# Antibody Fv Variants against a *Theileria orientalis* Proteasome Regulatory Protein

Target, proteasome regulatory protein from *Theileria orientalis* (possibly one domain of it): MAEILELDKKRKNIELEMEALIDYLHSDECKNVGLKGALVDNEEFPRDDIDIYAVRKARGRVTCLKNDYDKLTEEIERKLHELHSEYRKNNAV

Starting antibody Fv, heavy and light chains: VH: QVQLVESGGGLVKPGGSLRLSCAASGFTLSFYATNWVRQAPGKGLEWVGRIKYIAGGYTTDHAAPVKGRFAISRDDSENTLYLQMNSLKTEDTAVYYCTTGLDTRAFGLFNGGQVWGQGTMVTVSS VL: DIQMTQSPSSLSASVGDRVTITCRAGQSIKWYLNWYQQKPGKAPKLLIYAAAYLSSGVPSRFSGSGSGTDFTLTISSLQREDFATYYCQQNYGLSSFGGGTKVEIK

In silico complex, binder last:
Amino acid sequence: MAEILELDKKRKNIELEMEALIDYLHSDECKNVGLKGALVDNEEFPRDDIDIYAVRKARGRVTCLKNDYDKLTEEIERKLHELHSEYRKNNAV
Amino acid sequence: QVQLVESGGGLVKPGGSLRLSCAASGFTLSFYATNWVRQAPGKGLEWVGRIKYIAGGYTTDHAAPVKGRFAISRDDSENTLYLQMNSLKTEDTAVYYCTTGLDTRAFGLFNGGQVWGQGTMVTVSS
Amino acid sequence: DIQMTQSPSSLSASVGDRVTITCRAGQSIKWYLNWYQQKPGKAPKLLIYAAAYLSSGVPSRFSGSGSGTDFTLTISSLQREDFATYYCQQNYGLSSFGGGTKVEIK
């Protein structure tokens, strides 16, 4: 159980970082570009009203965090299954 | 297969009580906040309440129309969520759904983590 | 308690039409808005989370936009399977749903 609680704490920290990155991407500074908004203007030139490098970096970080979160979720489910199996075995005594 | 199944619905007179159950299978409920949502016949969805899991101290919150009359609990060892409904009124007549993932804003939903039951009907009538 | 006002309450449309549904929050909810599809006799299905992002397996003809108080769900080319009722839901505070929009075949 203590190990599973530590994994969940890591997931909660990932959620906090993701929310902060999405807040940034939806701020006035980023012109609400979000995860999916265009990085080019109507003439297909790179936008000059936002920091495209910072936006790409934030979007990339969100993708990494999503993958990490999914792996932690799988690990938590696997460990919960193992814990319930061991608990049932020990209580049969 | 990941599933939530509600049970315990039925016909009850005004002023009566009823206890709904929501059993999870194919996944472990222990690390999810869970919610009750209801829908009166021909009407929209209405949030009823939520119970957090251990990271949120198992705290509960309820919609104003049901506060003080309904109580949400969970039994993680039985992988089950409960809704105790007291002092029932005719306006509580609805299909009651349990669901996970309603509170997760961004990341938990990427993993397809929102699960809904098919609902159980509660009819409050004389 | 954050009130969600959804419009229209119903609309009629044909296959291939562009459909737009709006949702207004009584206070800023940032990007904390979900969209759901519900067919008769079935539980709601998540379409859009965080205002703009498609849930897994949702067709690209669905899109969401907006932030703050004003939000839009768009179906770019309506399909036969899209005739349903649609709900917005905020999870900025304690959850609440819009009144729903029934999309009917014309």

Every structure and binding outcome below is a computed prediction; none has been measured in an experiment. Residues are numbered sequentially along each chain as shown, not by an antibody numbering scheme.

## Heavy-Chain CDR Loops

The first variant has tyrosine in place of heavy-chain Phe107 and arginine in place of heavy-chain Asn111, both in CDR-H3. Together these mutations are predicted to make the antibody bind the target much worse, so the starting design remains the parent. In the parent, Phe107 packs against target Ile14, Met18, Lys66 and Tyr69; Tyr107 only grazes Lys12 and Glu15. Residue 111 has no steady contact before or after. The binder also shifts, costing heavy-chain Phe31 its packing on Leu5 and Tyr53 its packing on Asp8. The added hydroxyl may suit a partly nonpolar site poorly, though Arg111 could contribute.

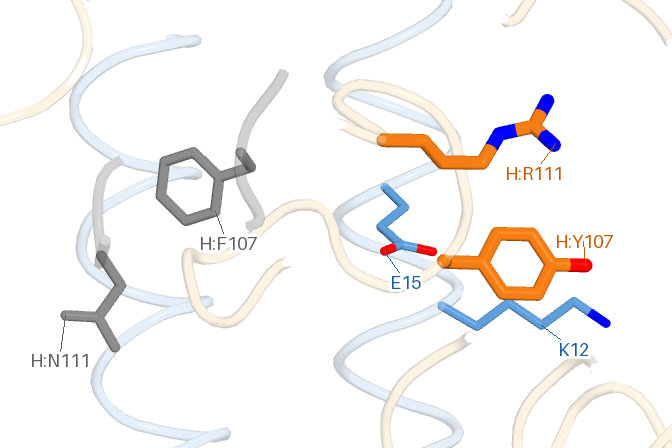
Tyrosine in place of heavy-chain Phe107 and arginine in place of Asn111, with target Lys12 and Glu15; the old binder is laid onto the new pose, with old side chains gray, new ones orange and target residues blue. The close-ups each come from a single predicted structure, whose polar contacts are dashed; the description keeps to bonds found in a majority of the models.

The next variant has leucine in place of heavy-chain Phe27, in CDR-H1, and serine in place of heavy-chain Tyr53, in CDR-H2. The pair appears strongly detrimental to predicted binding, and the parent is unchanged. Tyr53 hydrogen-bonds to target Asp8 and packs against it, while Phe27 makes only slight contact with Glu77. The variant's placement on the target is too uncertain for its new contacts to be read. Serine can still hydrogen-bond, but it is probably too small to replace tyrosine's packing.

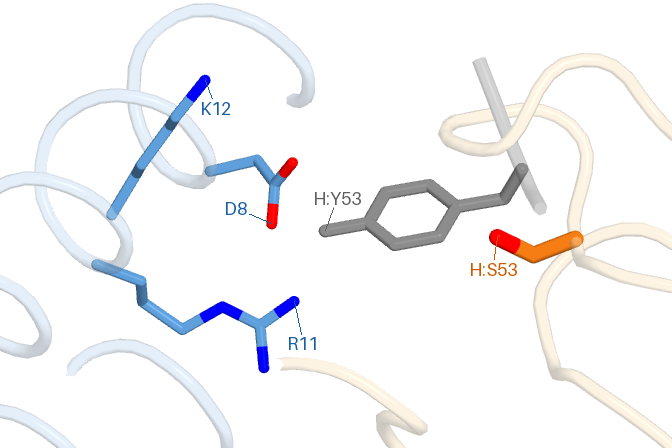
Serine in place of heavy-chain Tyr53, with target Asp8, Arg11 and Lys12.

Another variant has threonine in place of heavy-chain Ile54, in CDR-H2, and tyrosine in place of heavy-chain Phe110, in CDR-H3. These mutations leave the predicted hold on the target much looser than the parent's, and neither is kept. In the parent, Ile54 lightly touches target Leu5 and Phe110 lightly touches Lys66. Such minor contacts don't explain so large a loss, and the variant has no reliable placement that might.

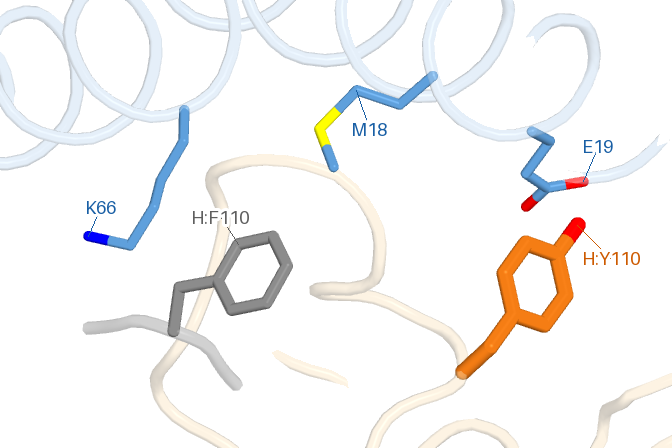
Tyrosine in place of heavy-chain Phe110, with target Met18, Glu19 and Lys66; the variant is laid onto the earlier design's pose.

## Light-Chain Tyr53 and Trp31, Paired with Heavy-Chain Positions

Here aspartate stands in place of heavy-chain Asn111, in CDR-H3, and tryptophan in place of light-chain Tyr53, in CDR-L2. Predicted binding to the target is lower, and the parent stays. Tyr53 packs on target Leu35 and Lys36; Trp53 keeps Leu35 but swaps Lys36 for Val62 and Lys66. Residue 111 again lacks steady contact either way. The binder shifts: heavy-chain Thr28 trades Leu80 for His84, and Phe31 loses Ile4 and Leu5, while Ile54 gains Met1 and Ala55 gains Asp8. The bulkier tryptophan may fit only by disturbing contacts elsewhere.

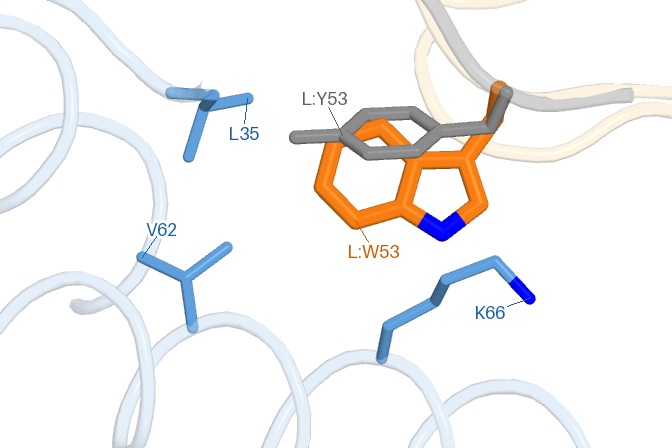
Tryptophan in place of light-chain Tyr53, with target Leu35, Val62 and Lys66; the old binder is laid onto the new pose.

The following variant has leucine in place of heavy-chain Thr28, in CDR-H1, and lysine in place of light-chain Trp31, in CDR-L1. The predicted outcome is a large loss of affinity, and neither mutation is carried forward. Trp31 packs on target Glu19, Ile22 and His26 and hydrogen-bonds to Asp23. Thr28 packs on Leu80, and its backbone hydrogen-bonds to Glu77. The variant's contacts can't be read with confidence. Lysine's charge could suit the nearby acids, but it lacks tryptophan's broad aromatic surface, a plausible source of the loss.

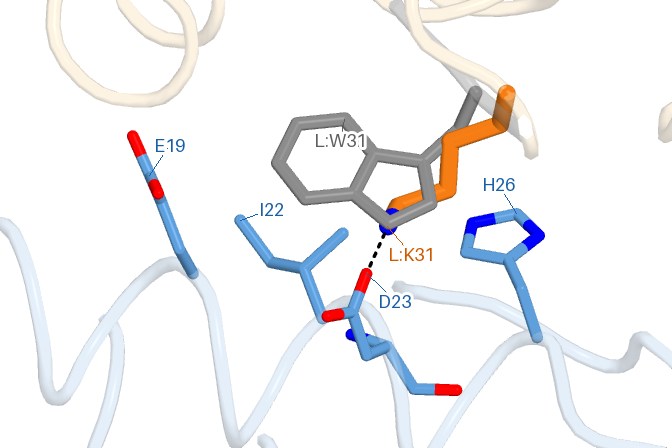
Lysine in place of light-chain Trp31, with target Glu19, Ile22, Asp23 and His26.

## Heavy-Chain Position 28 and Its Partners

This variant has tyrosine in place of heavy-chain Thr28, in CDR-H1, and leucine in place of heavy-chain Phe110, in CDR-H3. The call, as predicted, is better: both mutations are kept, and this variant becomes the parent. Tyr28 retains the backbone hydrogen bond to target Glu77 and the packing on Leu80, then adds packing on His81 and His84 and a hydrogen bond to His81. Leu110 has no steady contact, where Phe110 only brushed Lys66. The larger aromatic side chain probably covers more of the target, although Leu110's share is not isolated.

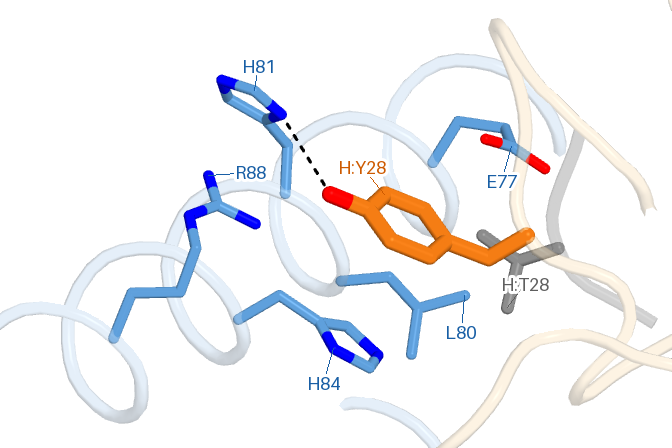
Tyrosine in place of heavy-chain Thr28, with target Glu77, Leu80, His81, His84 and Arg88.

Two CDR-H1 mutations come next: phenylalanine in place of heavy-chain Tyr28 and isoleucine in place of heavy-chain Phe31. The variant is predicted to bind the target no differently, and the parent is retained. Phe28 still packs on target Leu80, His81 and His84 but loses the hydrogen bonds to Glu77 and His81. Ile31 keeps only Ile76 and Leu80; Phe31 also packs on Met1, Ile4, Leu5 and Asp8, with a backbone hydrogen bond to Arg11. Heavy-chain Ile54 loses Leu5, and light-chain Ala52 loses Lys36. Light-chain Tyr53 loses Lys66 but gains a hydrogen bond to the backbone of Leu35. So many lost contacts don't explain an even result; one mutation may offset the other.

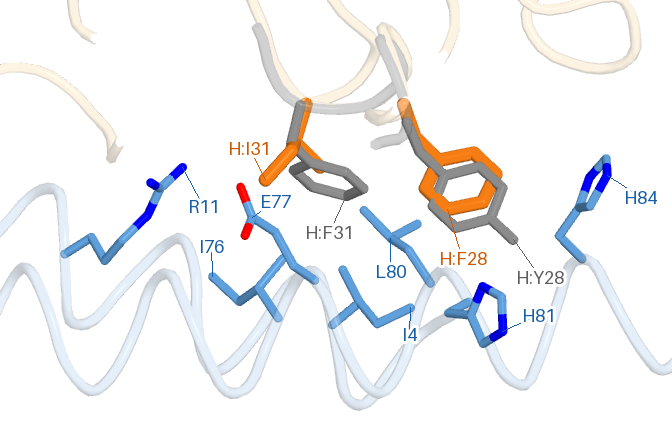
Isoleucine in place of heavy-chain Phe31 and phenylalanine in place of Tyr28, with target Ile4, Arg11, Ile76, Glu77, Leu80, His81 and His84.

The next variant has leucine in place of heavy-chain Tyr28 and leucine in place of light-chain Tyr53, in CDR-L2. The double change appears detrimental to predicted binding, and the parent stands. Leu28 still packs on target Leu80, His81 and His84, but the hydrogen bonds to Glu77 and His81 disappear. Leu53 keeps Leu35 and loses Lys66, while heavy-chain Ile54 loses Leu5. Leucine offers neither tyrosine's aromatic ring nor its polar group, which may matter at either position.

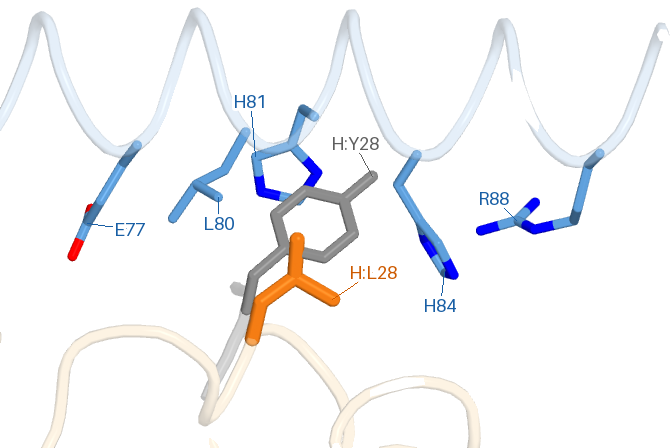
Leucine in place of heavy-chain Tyr28, with target Glu77, Leu80, His81, His84 and Arg88.

## From Heavy-Chain CDR-H2 to the Light-Chain Framework

Serine now takes the place of heavy-chain Ala55, and aspartate the place of heavy-chain Gly56, both in CDR-H2. These mutations leave the predicted hold on the target tighter than the parent's, and the variant becomes the new parent. Ala55 only skims target Asp8, whereas Ser55 hydrogen-bonds to it. Gly56 has no steady contact; Asp56 forms a salt bridge with Lys12. Heavy-chain Tyr28 gains packing on Glu77 and light-chain Tyr53 on Val62, while heavy-chain Ile54 loses Leu5. The new polar and oppositely charged pairings likely help, but their separate shares are unknown.

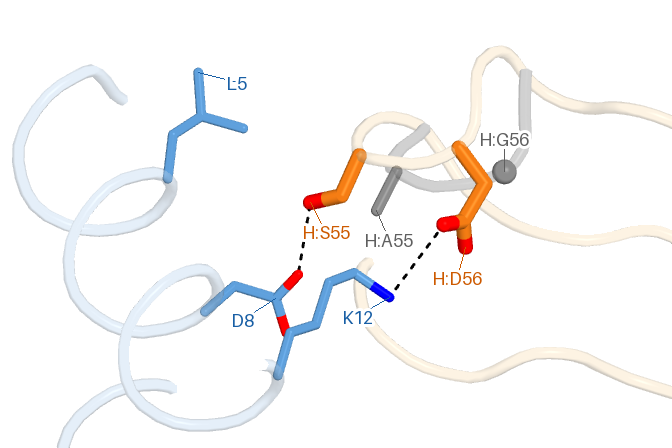
Serine in place of heavy-chain Ala55 and aspartate in place of Gly56, with target Leu5, Asp8 and Lys12.

The following variant has aspartate in place of heavy-chain Phe107, in CDR-H3, and threonine in place of light-chain Trp31, in CDR-L1. Predicted binding to the target is far lower, and the parent is kept. Phe107 packs on target Glu15, Met18 and Tyr69; Asp107 just touches Glu15. Thr31 keeps Ile22 and His26 but loses Glu19 and the hydrogen bond to Asp23. The binder shifts, and heavy-chain Arg105 loses its salt bridge with Glu19, Tyr28 its packing on Glu77 and light-chain Tyr53 its packing on Val62. A negative charge near Glu15 is probably unfavorable, and threonine offers far less surface than tryptophan.

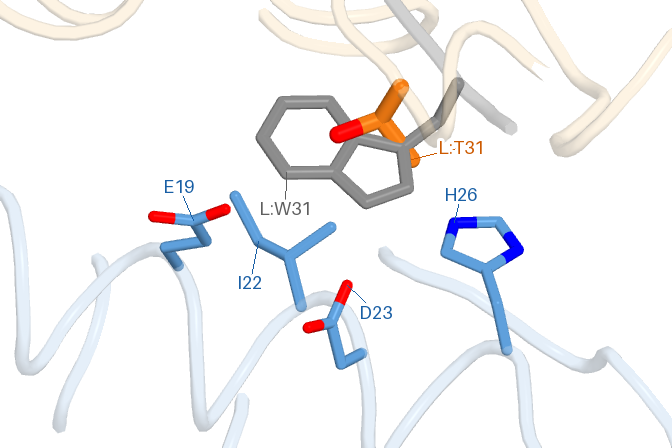
Threonine in place of light-chain Trp31, with target Glu19, Ile22, Asp23 and His26.

Next, tyrosine stands in place of heavy-chain Phe31, in CDR-H1, and asparagine in place of light-chain Tyr49, in the framework. The predicted outcome is a large loss of affinity, so neither mutation is carried forward. Tyr31 keeps target Ile4, Leu5, Asp8, Ile76 and Leu80 but loses Met1 and the backbone hydrogen bond to Arg11. Tyr49 hydrogen-bonds to Lys66; Asn49 has no steady contact. Heavy-chain Leu110 gains Lys66, but Tyr28 loses both its backbone hydrogen bond to Glu77 and its packing there, and light-chain Tyr53 loses Val62. Asparagine may be too short to replace Tyr49, though Tyr31 could share the blame.

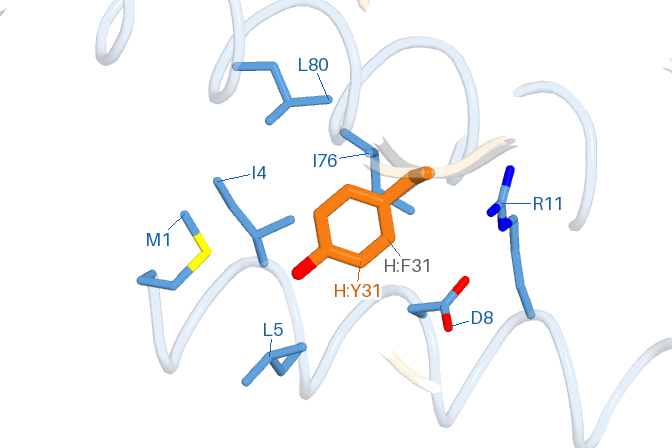
Tyrosine in place of heavy-chain Phe31, with target Met1, Ile4, Leu5, Asp8, Arg11, Ile76 and Leu80.

## Heavy-Chain CDR-H1 and CDR-H3, with Light-Chain Lys30

This variant has valine in place of heavy-chain Phe27 and leucine in place of heavy-chain Tyr28, adjacent positions in CDR-H1. The predicted call is much worse, and the parent remains. Leu28 packs only on target Leu80, losing Glu77, His81, His84 and both hydrogen bonds. Val27 lacks even Phe27's slight contact with Glu77. Heavy-chain Ile54 gains Leu5, but Phe31 loses Ile76 and light-chain Tyr53 loses Val62. Removing two neighboring aromatics probably leaves this edge poorly covered.

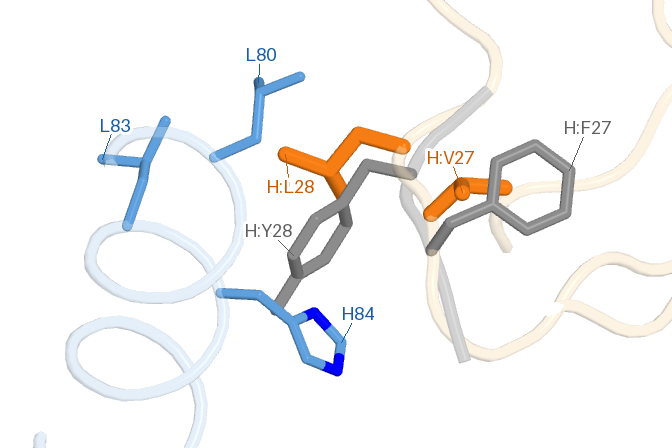
Leucine in place of heavy-chain Tyr28 and valine in place of Phe27, with target Leu80, Leu83 and His84; the old binder is laid onto the new pose.

Methionine in place of heavy-chain Ala106, in CDR-H3, is now combined with tyrosine in place of light-chain Lys30, in CDR-L1. The pair is predicted to make the antibody bind the target much worse, and the parent is unchanged. Lys30 forms a salt bridge with target Asp23; Tyr30 instead hydrogen-bonds to Asp23 and packs on it, Glu19 and Ile22. Ala106 lightly touches Met18, Ile22 and Lys66, while Met106 has no steady contact. As the binder shifts, heavy-chain Tyr28 loses Leu80 and all contact with Glu77 but gains Tyr87, Phe27 gains His84, and Gly26 gains a backbone hydrogen bond to Arg88. Losing a positive charge beside acidic residues may be costly, but Met106 could equally drive the shift.

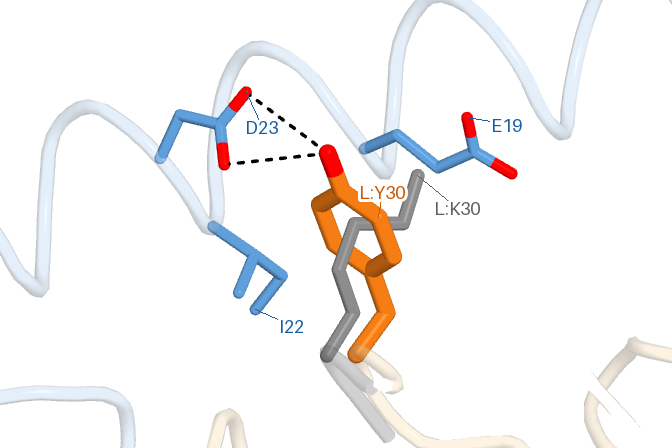
Tyrosine in place of light-chain Lys30, with target Glu19, Ile22 and Asp23; the old binder is laid onto the new pose.

The next variant has phenylalanine in place of heavy-chain Tyr28 and isoleucine in place of heavy-chain Leu109, in CDR-H3. The combination appears beneficial to predicted binding; both mutations are kept, and this is the new parent. Phe28 retains the backbone hydrogen bond to target Glu77 and the packing on Glu77, Leu80, His81 and His84, losing only the hydrogen bond to His81. Leu109 grazes Asp70, and Ile109 has no steady contact. The contacts therefore don't explain the gain, though they suggest that the hydroxyl of Tyr28 is dispensable.

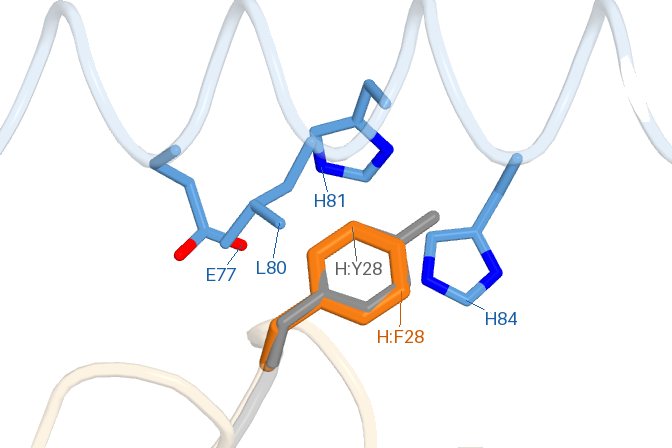
Phenylalanine in place of heavy-chain Tyr28, with target Glu77, Leu80, His81 and His84.

## Heavy-Chain CDR-H1 and the Light-Chain CDRs

Arginine in place of heavy-chain Phe31, in CDR-H1, is paired here with tryptophan in place of light-chain Ala52, in CDR-L2. The mutations leave the predicted hold on the target looser than the parent's, and neither is adopted. Arg31 keeps the backbone hydrogen bond to target Arg11, packs on Thr73 and Glu77 and forms a salt bridge with Glu77, but gives up Met1, Ile4, Leu5, Asp8, Ile76 and Leu80. Trp52 exchanges Lys36 for His26. The binder shifts: light-chain Tyr53 gains packing and a hydrogen bond at His26 and heavy-chain Ser55 packs on Asp8, but Phe28 loses its backbone hydrogen bond to Glu77, Tyr32 its packing on Thr73 and heavy-chain Tyr53 its hydrogen bond to Asp8. One new charge pair probably doesn't repay the lost nonpolar packing.

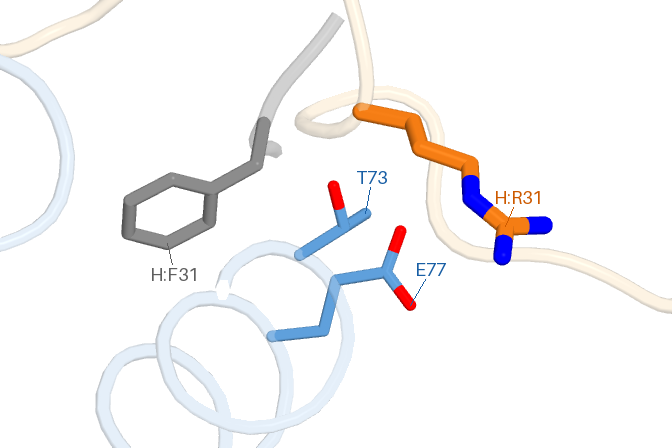
Arginine in place of heavy-chain Phe31, with target Thr73 and Glu77; the old binder is laid onto the new pose.

The following variant has arginine in place of heavy-chain Ser30, in CDR-H1, and serine in place of light-chain Tyr32, in CDR-L1. Predicted binding to the target is far lower, and the parent stays. Light-chain Tyr32 packs on and hydrogen-bonds to target Glu19; Ser32 has no steady contact. Arg30 packs on Met1, where Ser30 only skims Leu80. The binder shifts, with heavy-chain Phe28 losing His81 and its backbone hydrogen bond to Glu77 but gaining Leu83. Phe31 loses Asp8, while Phe107 gains Met18 and Lys66. Serine is likely too small to do light-chain Tyr32's work.

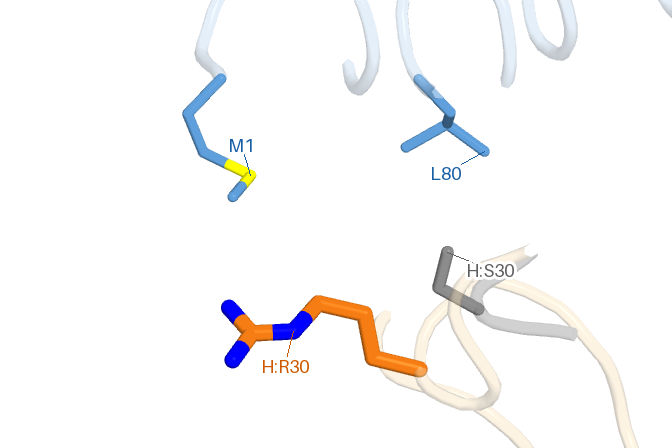
Arginine in place of heavy-chain Ser30, with target Met1 and Leu80.

Two light-chain mutations follow: tyrosine in place of Trp31, in CDR-L1, and asparagine in place of Tyr53, in CDR-L2. The predicted outcome is a large loss of affinity, and the parent is retained. Tyr31 keeps target Ile22, His26 and the hydrogen bond to Asp23, adds packing on Asp23 and loses Glu19. Asn53 merely brushes Leu35 and Lys36 and loses Val62. Heavy-chain Tyr32 trades packing on Thr73 for a hydrogen bond to Glu77, while Thr104 loses its packing on Lys12 and hydrogen bond to Glu15. Both replacements are smaller, which probably reduces packing.

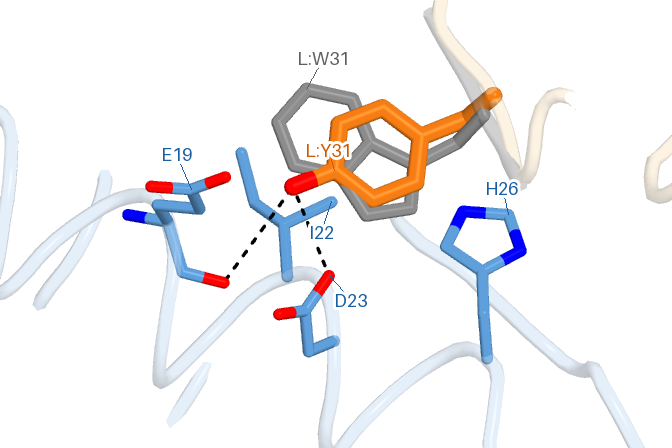
Tyrosine in place of light-chain Trp31, with target Glu19, Ile22, Asp23 and His26.

Leucine in place of heavy-chain Phe28, in CDR-H1, is next combined with aspartate in place of light-chain Tyr53, in CDR-L2. The predicted call is much worse, and neither mutation is kept. Leu28 packs on target His84 and Tyr87, and its backbone hydrogen bond moves from Glu77 to His84. Asp53 forms a salt bridge with Lys66 but loses the packing on Leu35, Lys36 and Val62. The binder shifts, and heavy-chain Phe31 loses Leu5, Tyr32 loses Thr73 and Thr104 loses Lys12. A single charge pair seems a poor substitute for aromatic packing at position 53, though Leu28 may contribute.

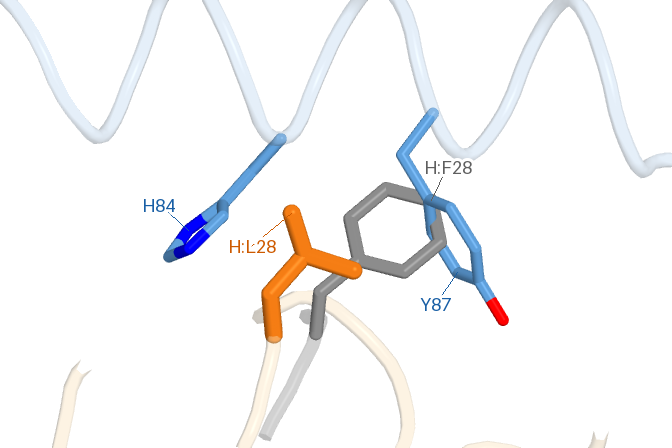
Leucine in place of heavy-chain Phe28, with target His84 and Tyr87; the old binder is laid onto the new pose.

The overall best is the variant that introduced Phe28 and Ile109. It also carries Ser55, Asp56 and Leu110 in the heavy chain, and is predicted to bind far better than the starting design.

Final antibody Fv, heavy and light chains: VH: QVQLVESGGGLVKPGGSLRLSCAASGFFLSFYATNWVRQAPGKGLEWVGRIKYISDGYTTDHAAPVKGRFAISRDDSENTLYLQMNSLKTEDTAVYYCTTGLDTRAFGILNGGQVWGQGTMVTVSS VL: DIQMTQSPSSLSASVGDRVTITCRAGQSIKWYLNWYQQKPGKAPKLLIYAAAYLSSGVPSRFSGSGSGTDFTLTISSLQREDFATYYCQQNYGLSSFGGGTKVEIK

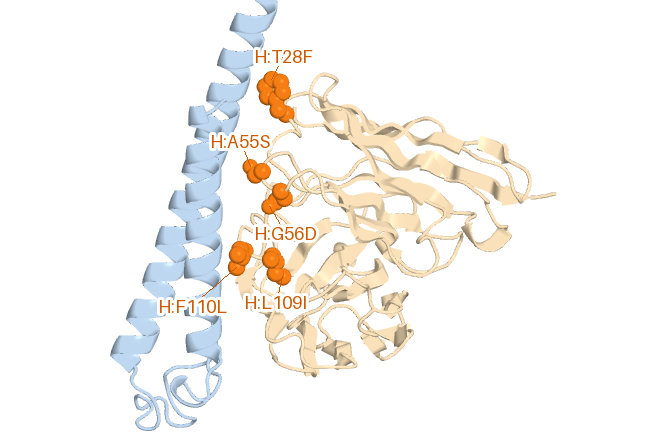
The whole final complex, with the target pale blue, the binder pale orange and the side chains that differ from the start shown as orange spheres.

## What This Target Wants from a Binder

The predictions favor an aromatic side chain at heavy-chain position 28, against target Leu80, His81 and His84. Tyrosine and phenylalanine both appear in improved variants, whereas leucine appears only in weaker ones, always with a second mutation. At heavy-chain position 31, phenylalanine covers a nonpolar patch around Ile4, Leu5, Ile76 and Leu80. Arginine and tyrosine accompany predicted losses there; isoleucine came out level alongside Phe28.

In CDR-H2, the predictions favor Tyr53 and Ser55 beside target Asp8 and an acidic Asp56 facing Lys12. In CDR-H3, tyrosine or aspartate at position 107 accompanies large predicted losses, so phenylalanine is the safer choice, even though it is not among the main contacts of the final pose. Leu110 does pack there, on Glu15, Met18 and Glu19.

On the light chain, the favored side chains are Trp31, for broad packing near Ile22 and His26, and Tyr53, against Leu35, Lys36 and Val62. No replacement tried at either position kept pace with the parent. Lys30 and heavy-chain Arg105 suit the acidic Asp23 and Glu19, while light-chain Tyr32 and Tyr49 meet Glu19 and Lys66.

What the predictions disfavor is trading broad aromatic packing for a small side chain or a lone charge, and placing negative charge near Glu15. Because every variant combined two mutations, these remain leanings to test one position at a time.